Researcher: The target is a DUF4258 domain-containing protein from Bacteroidota: MNFEFSKHAIDQIEHRFISKEMVLSVVLHPDSIVDQDETTRIYSKLVDEDSKFYLYRVFVNYLKDPLVIITAYRTSKIKRYGY

The starting antibody Fv, numbered sequentially along each chain, is: VH: QVQLVQSGAEVKKPGSSVKVSCKASGGTLRYDSTSWVRQAPGQGLEWMGWILLIHGLTNYAQKFQGRVIITADESSNTAYMELNSLKSEDTAVYYCAKRQDIRLSKDIVIANNGINIWGQGTMVTVSS VL: DIVLTQTPLSLPVSLGDQASISCRSSQSVSRSSGYSEYHWYLQKPGQSPKLLIYKRSNRASGVPDRFSGSGSGTDFTLKISRVEAEDLGVYFCSQLDVSGTLTFGAGTKLELK

This is the structural model for those sequences.
């Protein structure tokens, strides 16, 4: 496995009721990839949950090996991200 | 407008190996997985595996684990599928396929469709 | 291993008929099955498959609005409101699960009576 979760990421996704499985799905099969800065890449995926769309956003430090998932969240305010 | 162009048909003997190439143009293979899918004559579609260059990852269907090797060369923008220890049951058309990605800027890539870009297929015939 | 079961396997129609093709995943119904992507493809003789519907209900570019996708959980359906000659061929459903495994159904041949 080429990904690790930071302790912060684990705490955040547990608080937000997001599974690690979903976070990994977003990173492996994203709808969009954005290079936020020299170390951080944002992976986004639009997911249909019970006929409502949510945008999952996963933040990755891509300079590390293995890659480190920094945090993740989901939002229903998808138009803010061009969806 | 990514296009995938595959290498030509091959005739192979049982026990040998085949390596099929898939060259992309009009886009890069880096940001989305490239899948290999085969179809035996008169049969359905069978996924073999994918490669995801941006993360250096491969994933193989369990049926092909140990016999298939999927690689890619970013500089030539070409993916490869090698199938070893060929049997007559491996006679099929082999496709490479990926989602169309769109680069909005140097920092932003979008690939929000299903797999909609397919190579033309490569017929591999395994016969004694 | 996930198995997609398509029904029917053969669908004889007259032009202008409605057509409906069902696909069911063997994956257990759960929150993780809701994260899977479900798709539909058409393959005409001698051609590569072409994407029709992605993520259950979205039409791919250039696909006429007589095609619609629907479903919930691990069940999904493709409907054609009025079959045209260009719609004949073999339809495959597919699933991309959260582990990154891609699965195809066995196919449904849409053919003239």
């Amino acid at each position: 496995m080429n990904f690790e979760f930071s302790k912060h990421a684990i705490d955040q996704i547990e608080h937000r009721f997001i599974s690690k499985e979903m976070v990994l799905s977003v990173v492996l099969h994203p709808d969009s990839i954005v290079d936020q800065d020299e170390t951080t890449r944002i992976y986004s995926k639009l997911v249909d949950e019970d006929s409502k769309f949510y945008l999952y956003r996963v933040f990755v430090n891509y300079l590390k090996d293995p890659l480190v998932i920094i945090t993740a969240y989901r939002t229903s305010k998808i138009k803010r991200y061009g969806y | 407008q990514v296009q995938l162009v595959q290498s030509g048909a091959e005739v192979k003997k049982p026990g040998s190996s085949v390596k099929v190439s898939c060259k992309a143009s009009g886009g890069t293979l880096r940001y989305d997985s490239t899948s290999w899918v085969r179809q035996a004559p008169g049969q359905g579609l069978e996924w073999m595996g994918w490669i995801l260059l941006i993360h250096g990852l491969t994933n193989y269907a369990q049926k092909f684990q140990g016999r298939v090797i999927i690689t890619a060369d970013e500089s030539s923008n070409t993916a490869y599928m090698e199938l070893n220890s060929l049997k007559s049951e491996d006679t099929a058309v082999y496709y490479c396929a990926k989602r169309q990605d769109i680069r909005l800027s140097k920092d932003i890539v979008i690939a929000n469709n299903g797999i909609n870009i397919w190579g033309q297929g490569t017929m591999v015939t395994v016969s004694s | 291993d996930i198995v997609l079961t398509q029904t029917p396997l053969s669908l004889p129609v007259s032009l202008g008929d409605q057509a409906s093709i069902s696909c069911r995943s063997s994956q257990s119904v759960s929150r993780s099955s809701g994260y899977s992507e479900y798709h539909w493809y058409l393959q005409k003789p001698g051609q590569s498959p072409k994407l029709l519907i992605y993520k259950r209900s979205n039409r791919a570019s250039g696909v006429p609005d007589r095609f619609s996708g629907s479903g919930s959980g691990t069940d999904f359906t493709l409907k054609i409101s009025r079959v045209e000659a260009e719609d004949l061929g073999v339809y495959f459903c597919s699933q991309l699960d959260v582990s990154g495994t891609l699965t195809f159904g066995a196919g449904t041949k849409l053919e003239l009576k």

Modeller: All structures and binding changes here come from a model's assessment of each variant's interface, so they are computed rather than measured.

Researcher: Heavy-chain Leu57 in CDR-H2 grazes target Leu28. Will L57Q let the binder engage more strongly?

Modeller: No, less strongly, by prediction, so the starting design remains the baseline. Glutamine rests against target Met1 and Leu28, but a polar amide may suit these greasy neighbours less well.

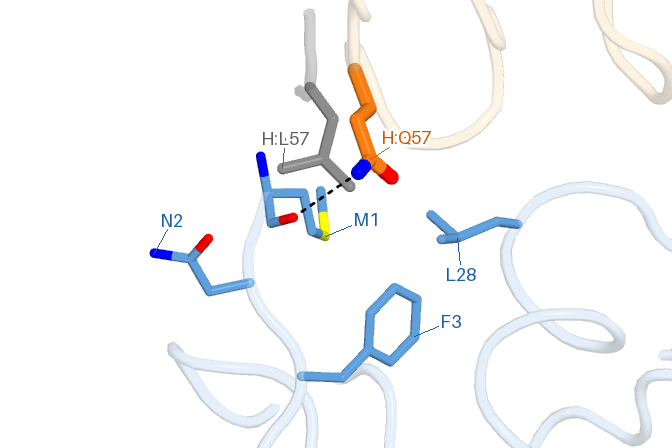
Heavy-chain L57Q is shown with the old side chain gray, the new one orange, and target Met1, Asn2, Phe3 and Leu28 blue. Here and below, any dashes link polar atoms that lie close in one sampled model; some don't hold up in repeat predictions, and the text doesn't count them.

Researcher: Light-chain Tyr35 in CDR-L1 lies against target Met22. Light-chain Lys55 in CDR-L2 forms a salt bridge with target Asp31 and a hydrogen bond to the target's Leu46 backbone. How would Y35W/K55W change engagement?

Modeller: It greatly weakens predicted engagement, and both are dropped. The model cannot place the binder reliably. Losing the lysine's bonds is a plausible cause, though either bulky ring could contribute.

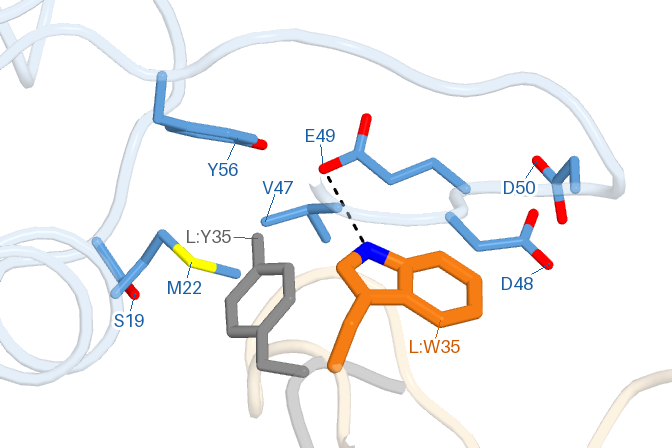
Light-chain Y35W is shown with target residues including Met22, Val47 and Glu49.

Researcher: Take light-chain K55Y alone, replacing that partner of target Asp31 and Leu46. The claim is that it binds better than the baseline. Agree or disagree?

Modeller: Disagree; it is predicted to bind far worse, so lysine stays. No dependable complex emerges. Tyrosine can donate a hydrogen bond, but lacks the positive charge that target Asp31 probably needs.

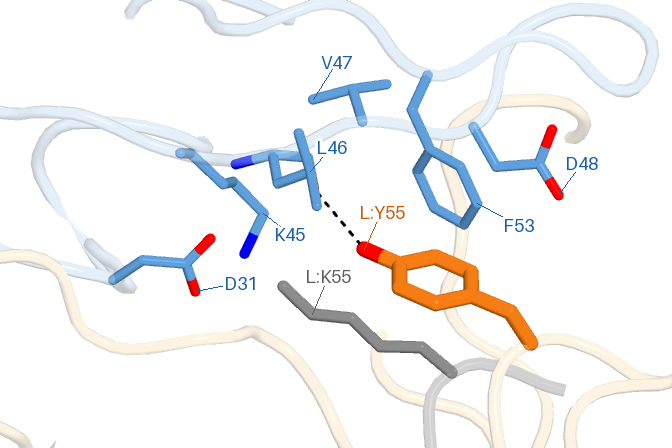
Light-chain K55Y is shown with target residues including Asp31, Leu46 and Phe53.

Researcher: Light-chain Glu37 in CDR-L1 lies against target Lys45 in a salt bridge. Does E37Y favour binding or disfavour it?

Modeller: It strongly disfavours modelled binding, and glutamate stays. The binder's placement becomes uncertain, likely because a large neutral ring cannot replace the charge pair.

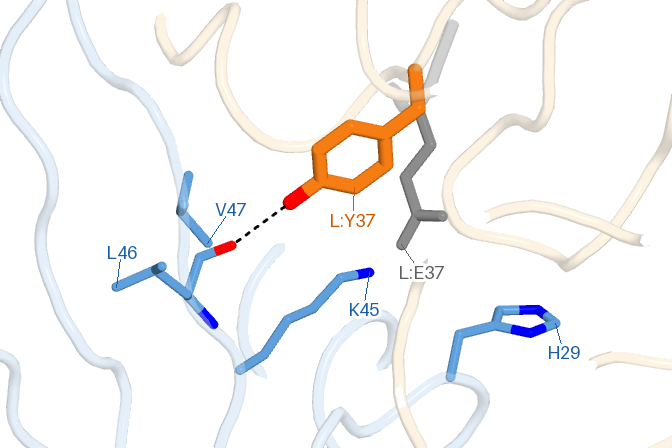
Light-chain E37Y is shown with target His29, Lys45, Leu46 and Val47.

Researcher: Heavy-chain Gly56 in CDR-H2 has no consistent target contact. Is the G56R design a weaker or stronger partner?

Modeller: Weaker, the prediction suggests, so glycine stays. Arginine only brushes target Met1. Heavy-chain His55 and Ala111 lose hydrogen bonds to the backbones of target Val27 and Asp31, while heavy-chain Ile108 and Ile110 gain backbone bonds to target Ile33 and Asp31, respectively. Glycine may permit a loop shape that arginine disturbs.

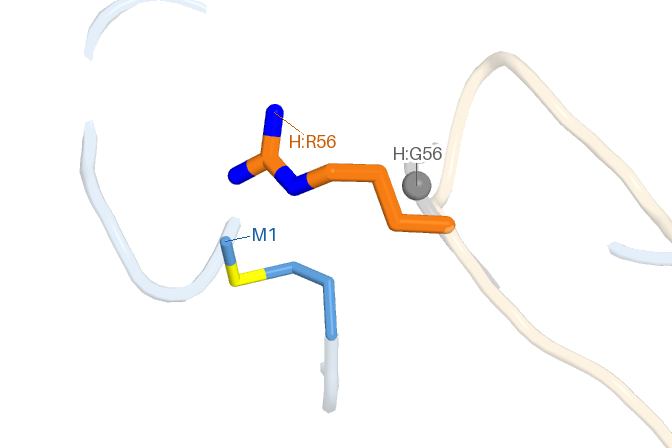
Heavy-chain G56R is shown with target Met1.

Researcher: Heavy-chain Arg99 in CDR-H3 makes a salt bridge with target Asp31 and hydrogen-bonds to the target's Pro30 backbone. In the model, does R99G tighten or loosen the complex?

Modeller: It loosens the modelled complex greatly and is discarded. No reliable arrangement is found, presumably because glycine has no side chain to make either bond.

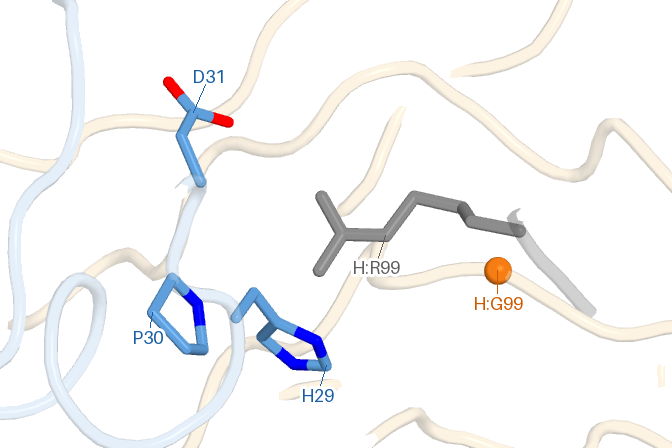
Heavy-chain R99G is laid onto the earlier design's pose, with target His29, Pro30 and Asp31.

Researcher: Heavy-chain Ile54 in CDR-H2 sits against target Arg41. Will I54L let the binder engage more strongly?

Modeller: Yes, more strongly in the prediction, and this becomes the baseline. Leucine lightly contacts target Ile33, Arg41 and Tyr43, while heavy-chain His55 loses its hydrogen bond to the target's Val27 backbone. The different branching may fit better, but the contacts do not clearly explain the gain.

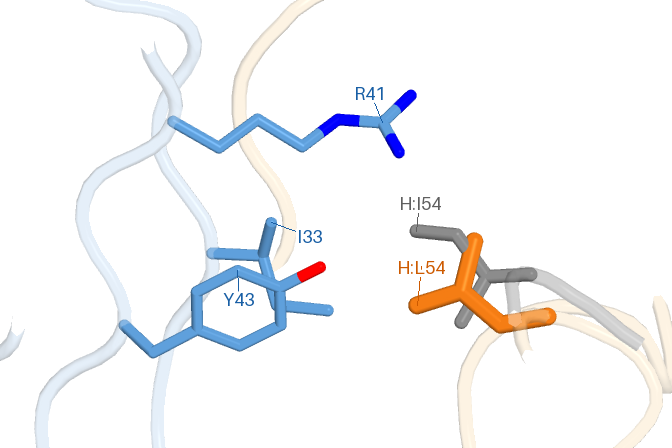
Heavy-chain I54L is shown with target Ile33, Arg41 and Tyr43.

Researcher: In CDR-L1, light-chain Ser32 hydrogen-bonds to target Glu21, and light-chain Tyr35 leans on target Met22. How would S32P/Y35N change engagement?

Modeller: It sharply weakens predicted engagement, so the baseline stands. The binder shifts, proline makes no lasting contact, and asparagine only skims target Met22. The lost hydrogen bond, the lost ring or a stiffer loop could each matter.

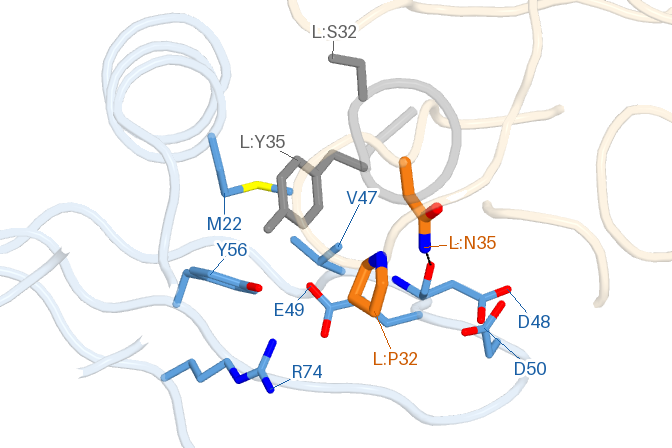
Light-chain S32P/Y35N is shown with target residues including Met22, Val47 and Asp48.

Researcher: Heavy-chain Tyr31 in CDR-H1 grazes target Ile33, and heavy-chain Leu52 in CDR-H2 rests on target Leu28. Suppose I claim Y31F/L52E binds better than the baseline. Do you agree?

Modeller: I disagree; it is expected to bind worse, and neither mutation is kept. Neither new residue holds a target contact. Placing a charge beside hydrophobic target Leu28 seems the likelier cost, but the mutations are not separated.

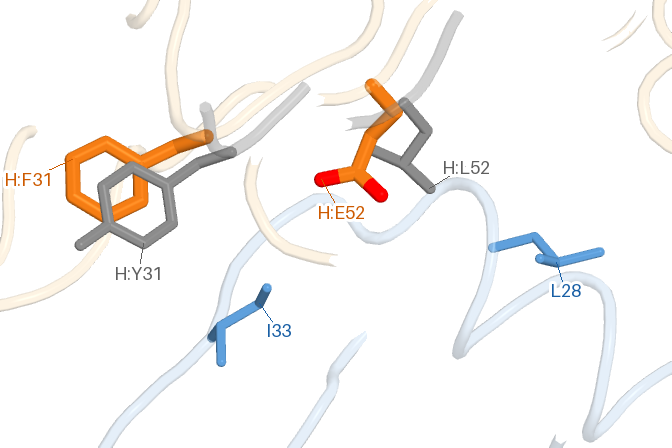
Heavy-chain Y31F/L52E is shown with target Leu28 and Ile33.

Researcher: Heavy-chain Arg99 bonds to target Pro30 and Asp31. Light-chain Glu37 pairs with target Lys45, but also sits near the like-charged target Asp31. Does heavy-chain R99K with light-chain E37S favour binding or disfavour it?

Modeller: It heavily disfavours predicted binding, and both are dropped. The model finds no trustworthy placement. Lysine keeps the charge without arginine's reach and bonding geometry, while serine gives up a salt bridge. Either could be responsible.

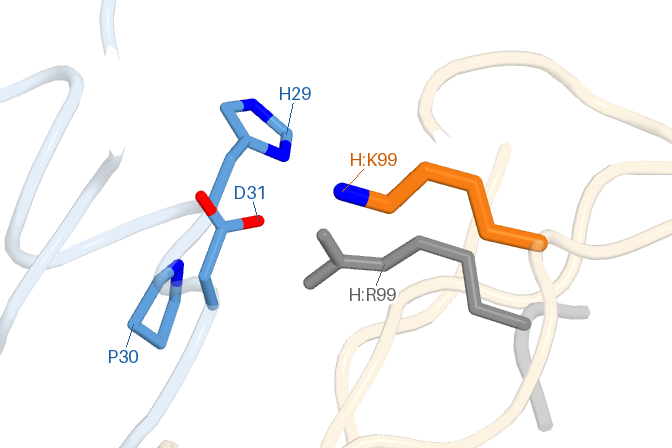
Heavy-chain R99K is shown with target His29, Pro30 and Asp31.

Researcher: Light-chain Lys55 still links target Asp31 and the target's Leu46 backbone. Is the K55R design a weaker or stronger partner?

Modeller: Weaker, it appears from the model, so lysine remains. Arginine loses both bonds and just brushes target Leu46. Light-chain Tyr35 gains packing with target Val47 and Glu49, but light-chain Glu37 loses its packing against target Lys45. Positive charge alone seems insufficient; the site probably suits lysine's compact tip.

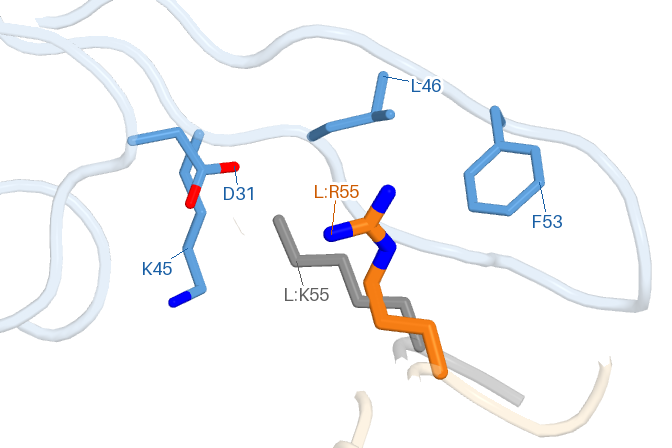
Light-chain K55R is shown with target Asp31, Lys45, Leu46 and Phe53.

Researcher: Heavy-chain Tyr31 lightly contacts target Ile33, and heavy-chain Asp107 in CDR-H3 lies near another negative charge, target Asp35. Does Y31G/D107F tighten or loosen the modelled complex?

Modeller: It loosens it greatly in the prediction, leaving the baseline unchanged. There is no credible structure to explain why. Glycine might make CDR-H1 too flexible, or phenylalanine might fit poorly in CDR-H3.

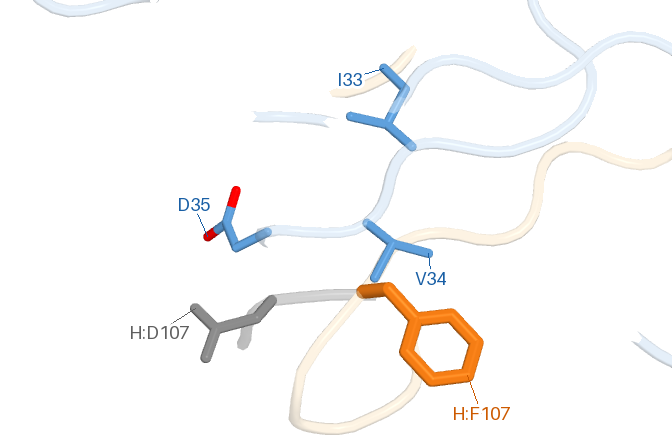
Heavy-chain D107F is shown with target Ile33, Val34 and Asp35.

Researcher: Will light-chain K55V, replacing the lysine bonded to target Asp31 and Leu46, let the binder engage more strongly?

Modeller: No, much less strongly, as computed, and it is not kept. Valine has no stable target contact, the binder moves, and heavy-chain His55 picks up packing with target Leu67. Like the other replacements here, this suggests that lysine's bonds help position the binder.

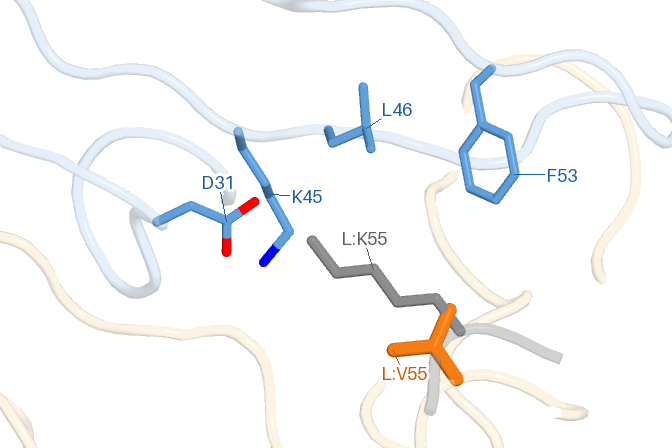
Light-chain K55V is shown with target Asp31, Lys45, Leu46 and Phe53.

Researcher: Heavy-chain Ser33 in CDR-H1 just reaches target His29. How would S33E change engagement?

Modeller: It severely weakens modelled engagement, so serine stays. The complex is too uncertain to read contacts from. Glutamate may be too large here, or its charge may disturb the pairing around target Asp31.

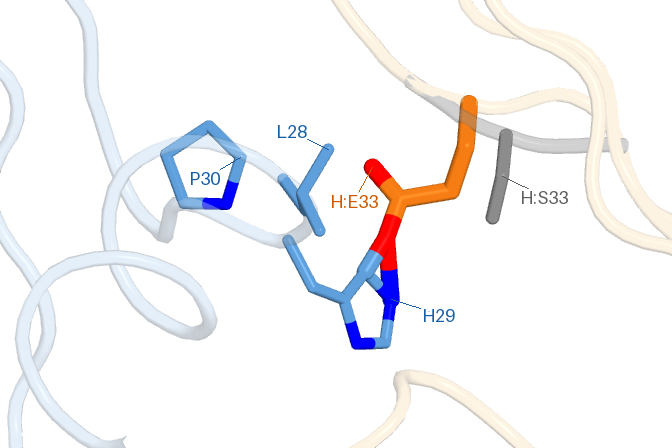
Heavy-chain S33E is shown with target Leu28, His29 and Pro30.

Researcher: Heavy-chain Val109 in CDR-H3 shares a backbone hydrogen bond with target Ile33. Light-chain Val98 in CDR-L3 sits against target Glu21 and Ser25. The claim is that heavy-chain V109I with light-chain V98L binds better than the baseline. Agree or disagree?

Modeller: Agree, it is predicted to bind better, and both join the baseline. Heavy-chain Ile109 now only grazes target Asp31 and Ser32. Light-chain Leu98 settles against target Met22, and light-chain Arg56 gains contact with target Ser51. A longer hydrophobic side chain reaching methionine could help, but neither mutation can be credited alone.

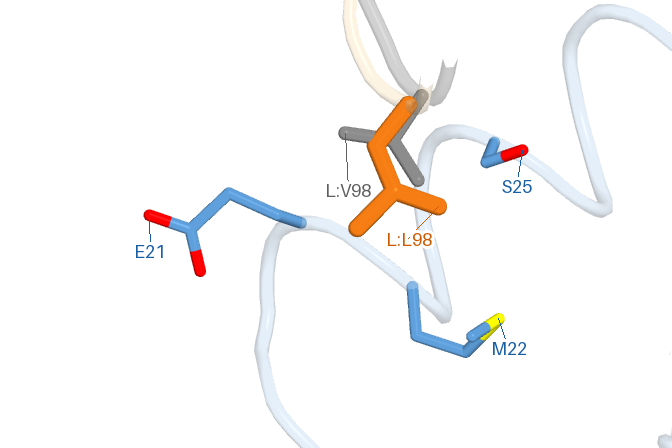
Light-chain V98L is shown with target Glu21, Met22 and Ser25.

Researcher: Heavy-chain Arg99 retains its bonds to target Pro30 and Asp31. Does R99E favour binding or disfavour it?

Modeller: It strongly disfavours computed binding, so arginine stays. No convincing complex forms in the model. Reversing the charge probably turns attraction to target Asp31 into repulsion.

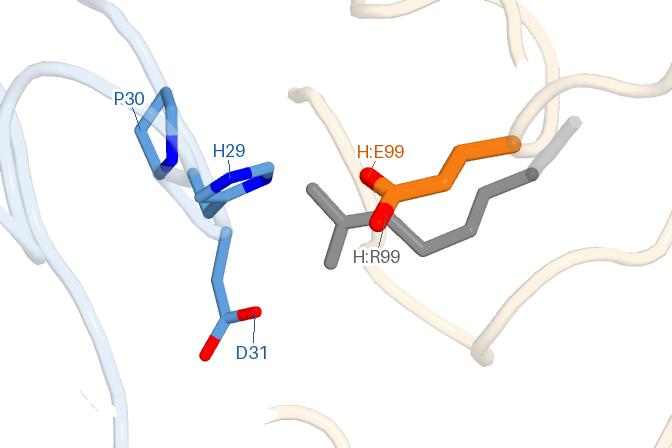
Heavy-chain R99E is shown with target His29, Pro30 and Asp31.

Researcher: Heavy-chain Asp107 now rests against target Val34. Is the D107N design a weaker or stronger partner?

Modeller: Stronger, by prediction, and it becomes the baseline. Asparagine also rests against target Val34, so the contacts do not explain the gain. Earlier baselines place the aspartate near target Asp35, so removing the charge while keeping the size may ease repulsion.

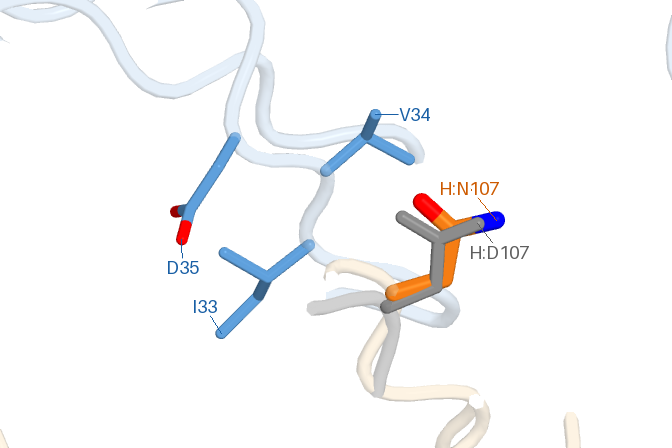
Heavy-chain D107N is shown with target Ile33, Val34 and Asp35.

Researcher: Which design is best overall?

Modeller: The one carrying heavy-chain I54L/D107N/V109I and light-chain V98L. It is predicted to bind far better than the start, with a confidently modelled interface: VH: QVQLVQSGAEVKKPGSSVKVSCKASGGTLRYDSTSWVRQAPGQGLEWMGWILLLHGLTNYAQKFQGRVIITADESSNTAYMELNSLKSEDTAVYYCAKRQDIRLSKNIIIANNGINIWGQGTMVTVSS VL: DIVLTQTPLSLPVSLGDQASISCRSSQSVSRSSGYSEYHWYLQKPGQSPKLLIYKRSNRASGVPDRFSGSGSGTDFTLKISRVEAEDLGVYFCSQLDLSGTLTFGAGTKLELK

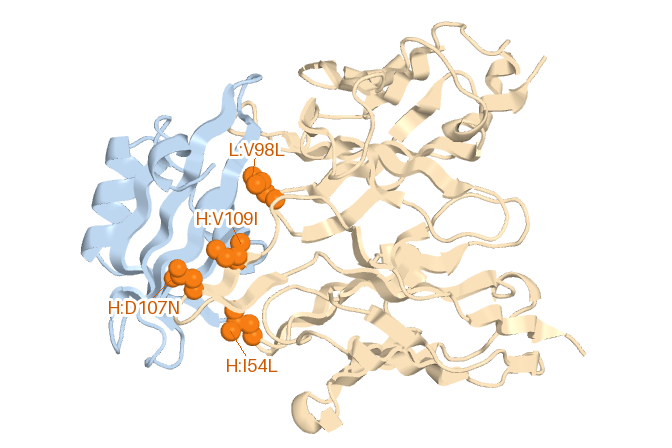
The whole final complex is shown with the target pale blue, the binder pale orange, and side chains that differ from the start as orange spheres.

Researcher: What does this target want from a binder?

Modeller: The predictions favour a precise charged core: heavy-chain Arg99 and light-chain Lys55 pairing with target Asp31 and bonding to target backbone, and light-chain Glu37 pairing with target Lys45.

Around it, they favour aromatic and aliphatic packing. Heavy-chain Trp50 and light-chain Leu96 meet target His29, heavy-chain Leu52 meets target Leu28, and light-chain Tyr35 and Leu98 cover target Met22. Heavy-chain His55 lies against target Phe3, Val27 and Tyr43. The final model also has backbone bonds from heavy-chain Ile108 to target Ile33 and from light-chain Gly34 and Ser36 to target Asp50 and Asp48, plus a salt bridge between light-chain Arg56 and target Asp48.

The predicted gains come from conservative changes outside the charged core: leucine at heavy-chain 54, neutral asparagine at heavy-chain 107, and slightly larger aliphatic residues at heavy-chain 109 and light-chain 98 together. The predictions favour keeping heavy-chain 33 and 56 small and heavy-chain 52 and 57 hydrophobic, and they argue against replacing the core's charged residues, even with others of the same charge.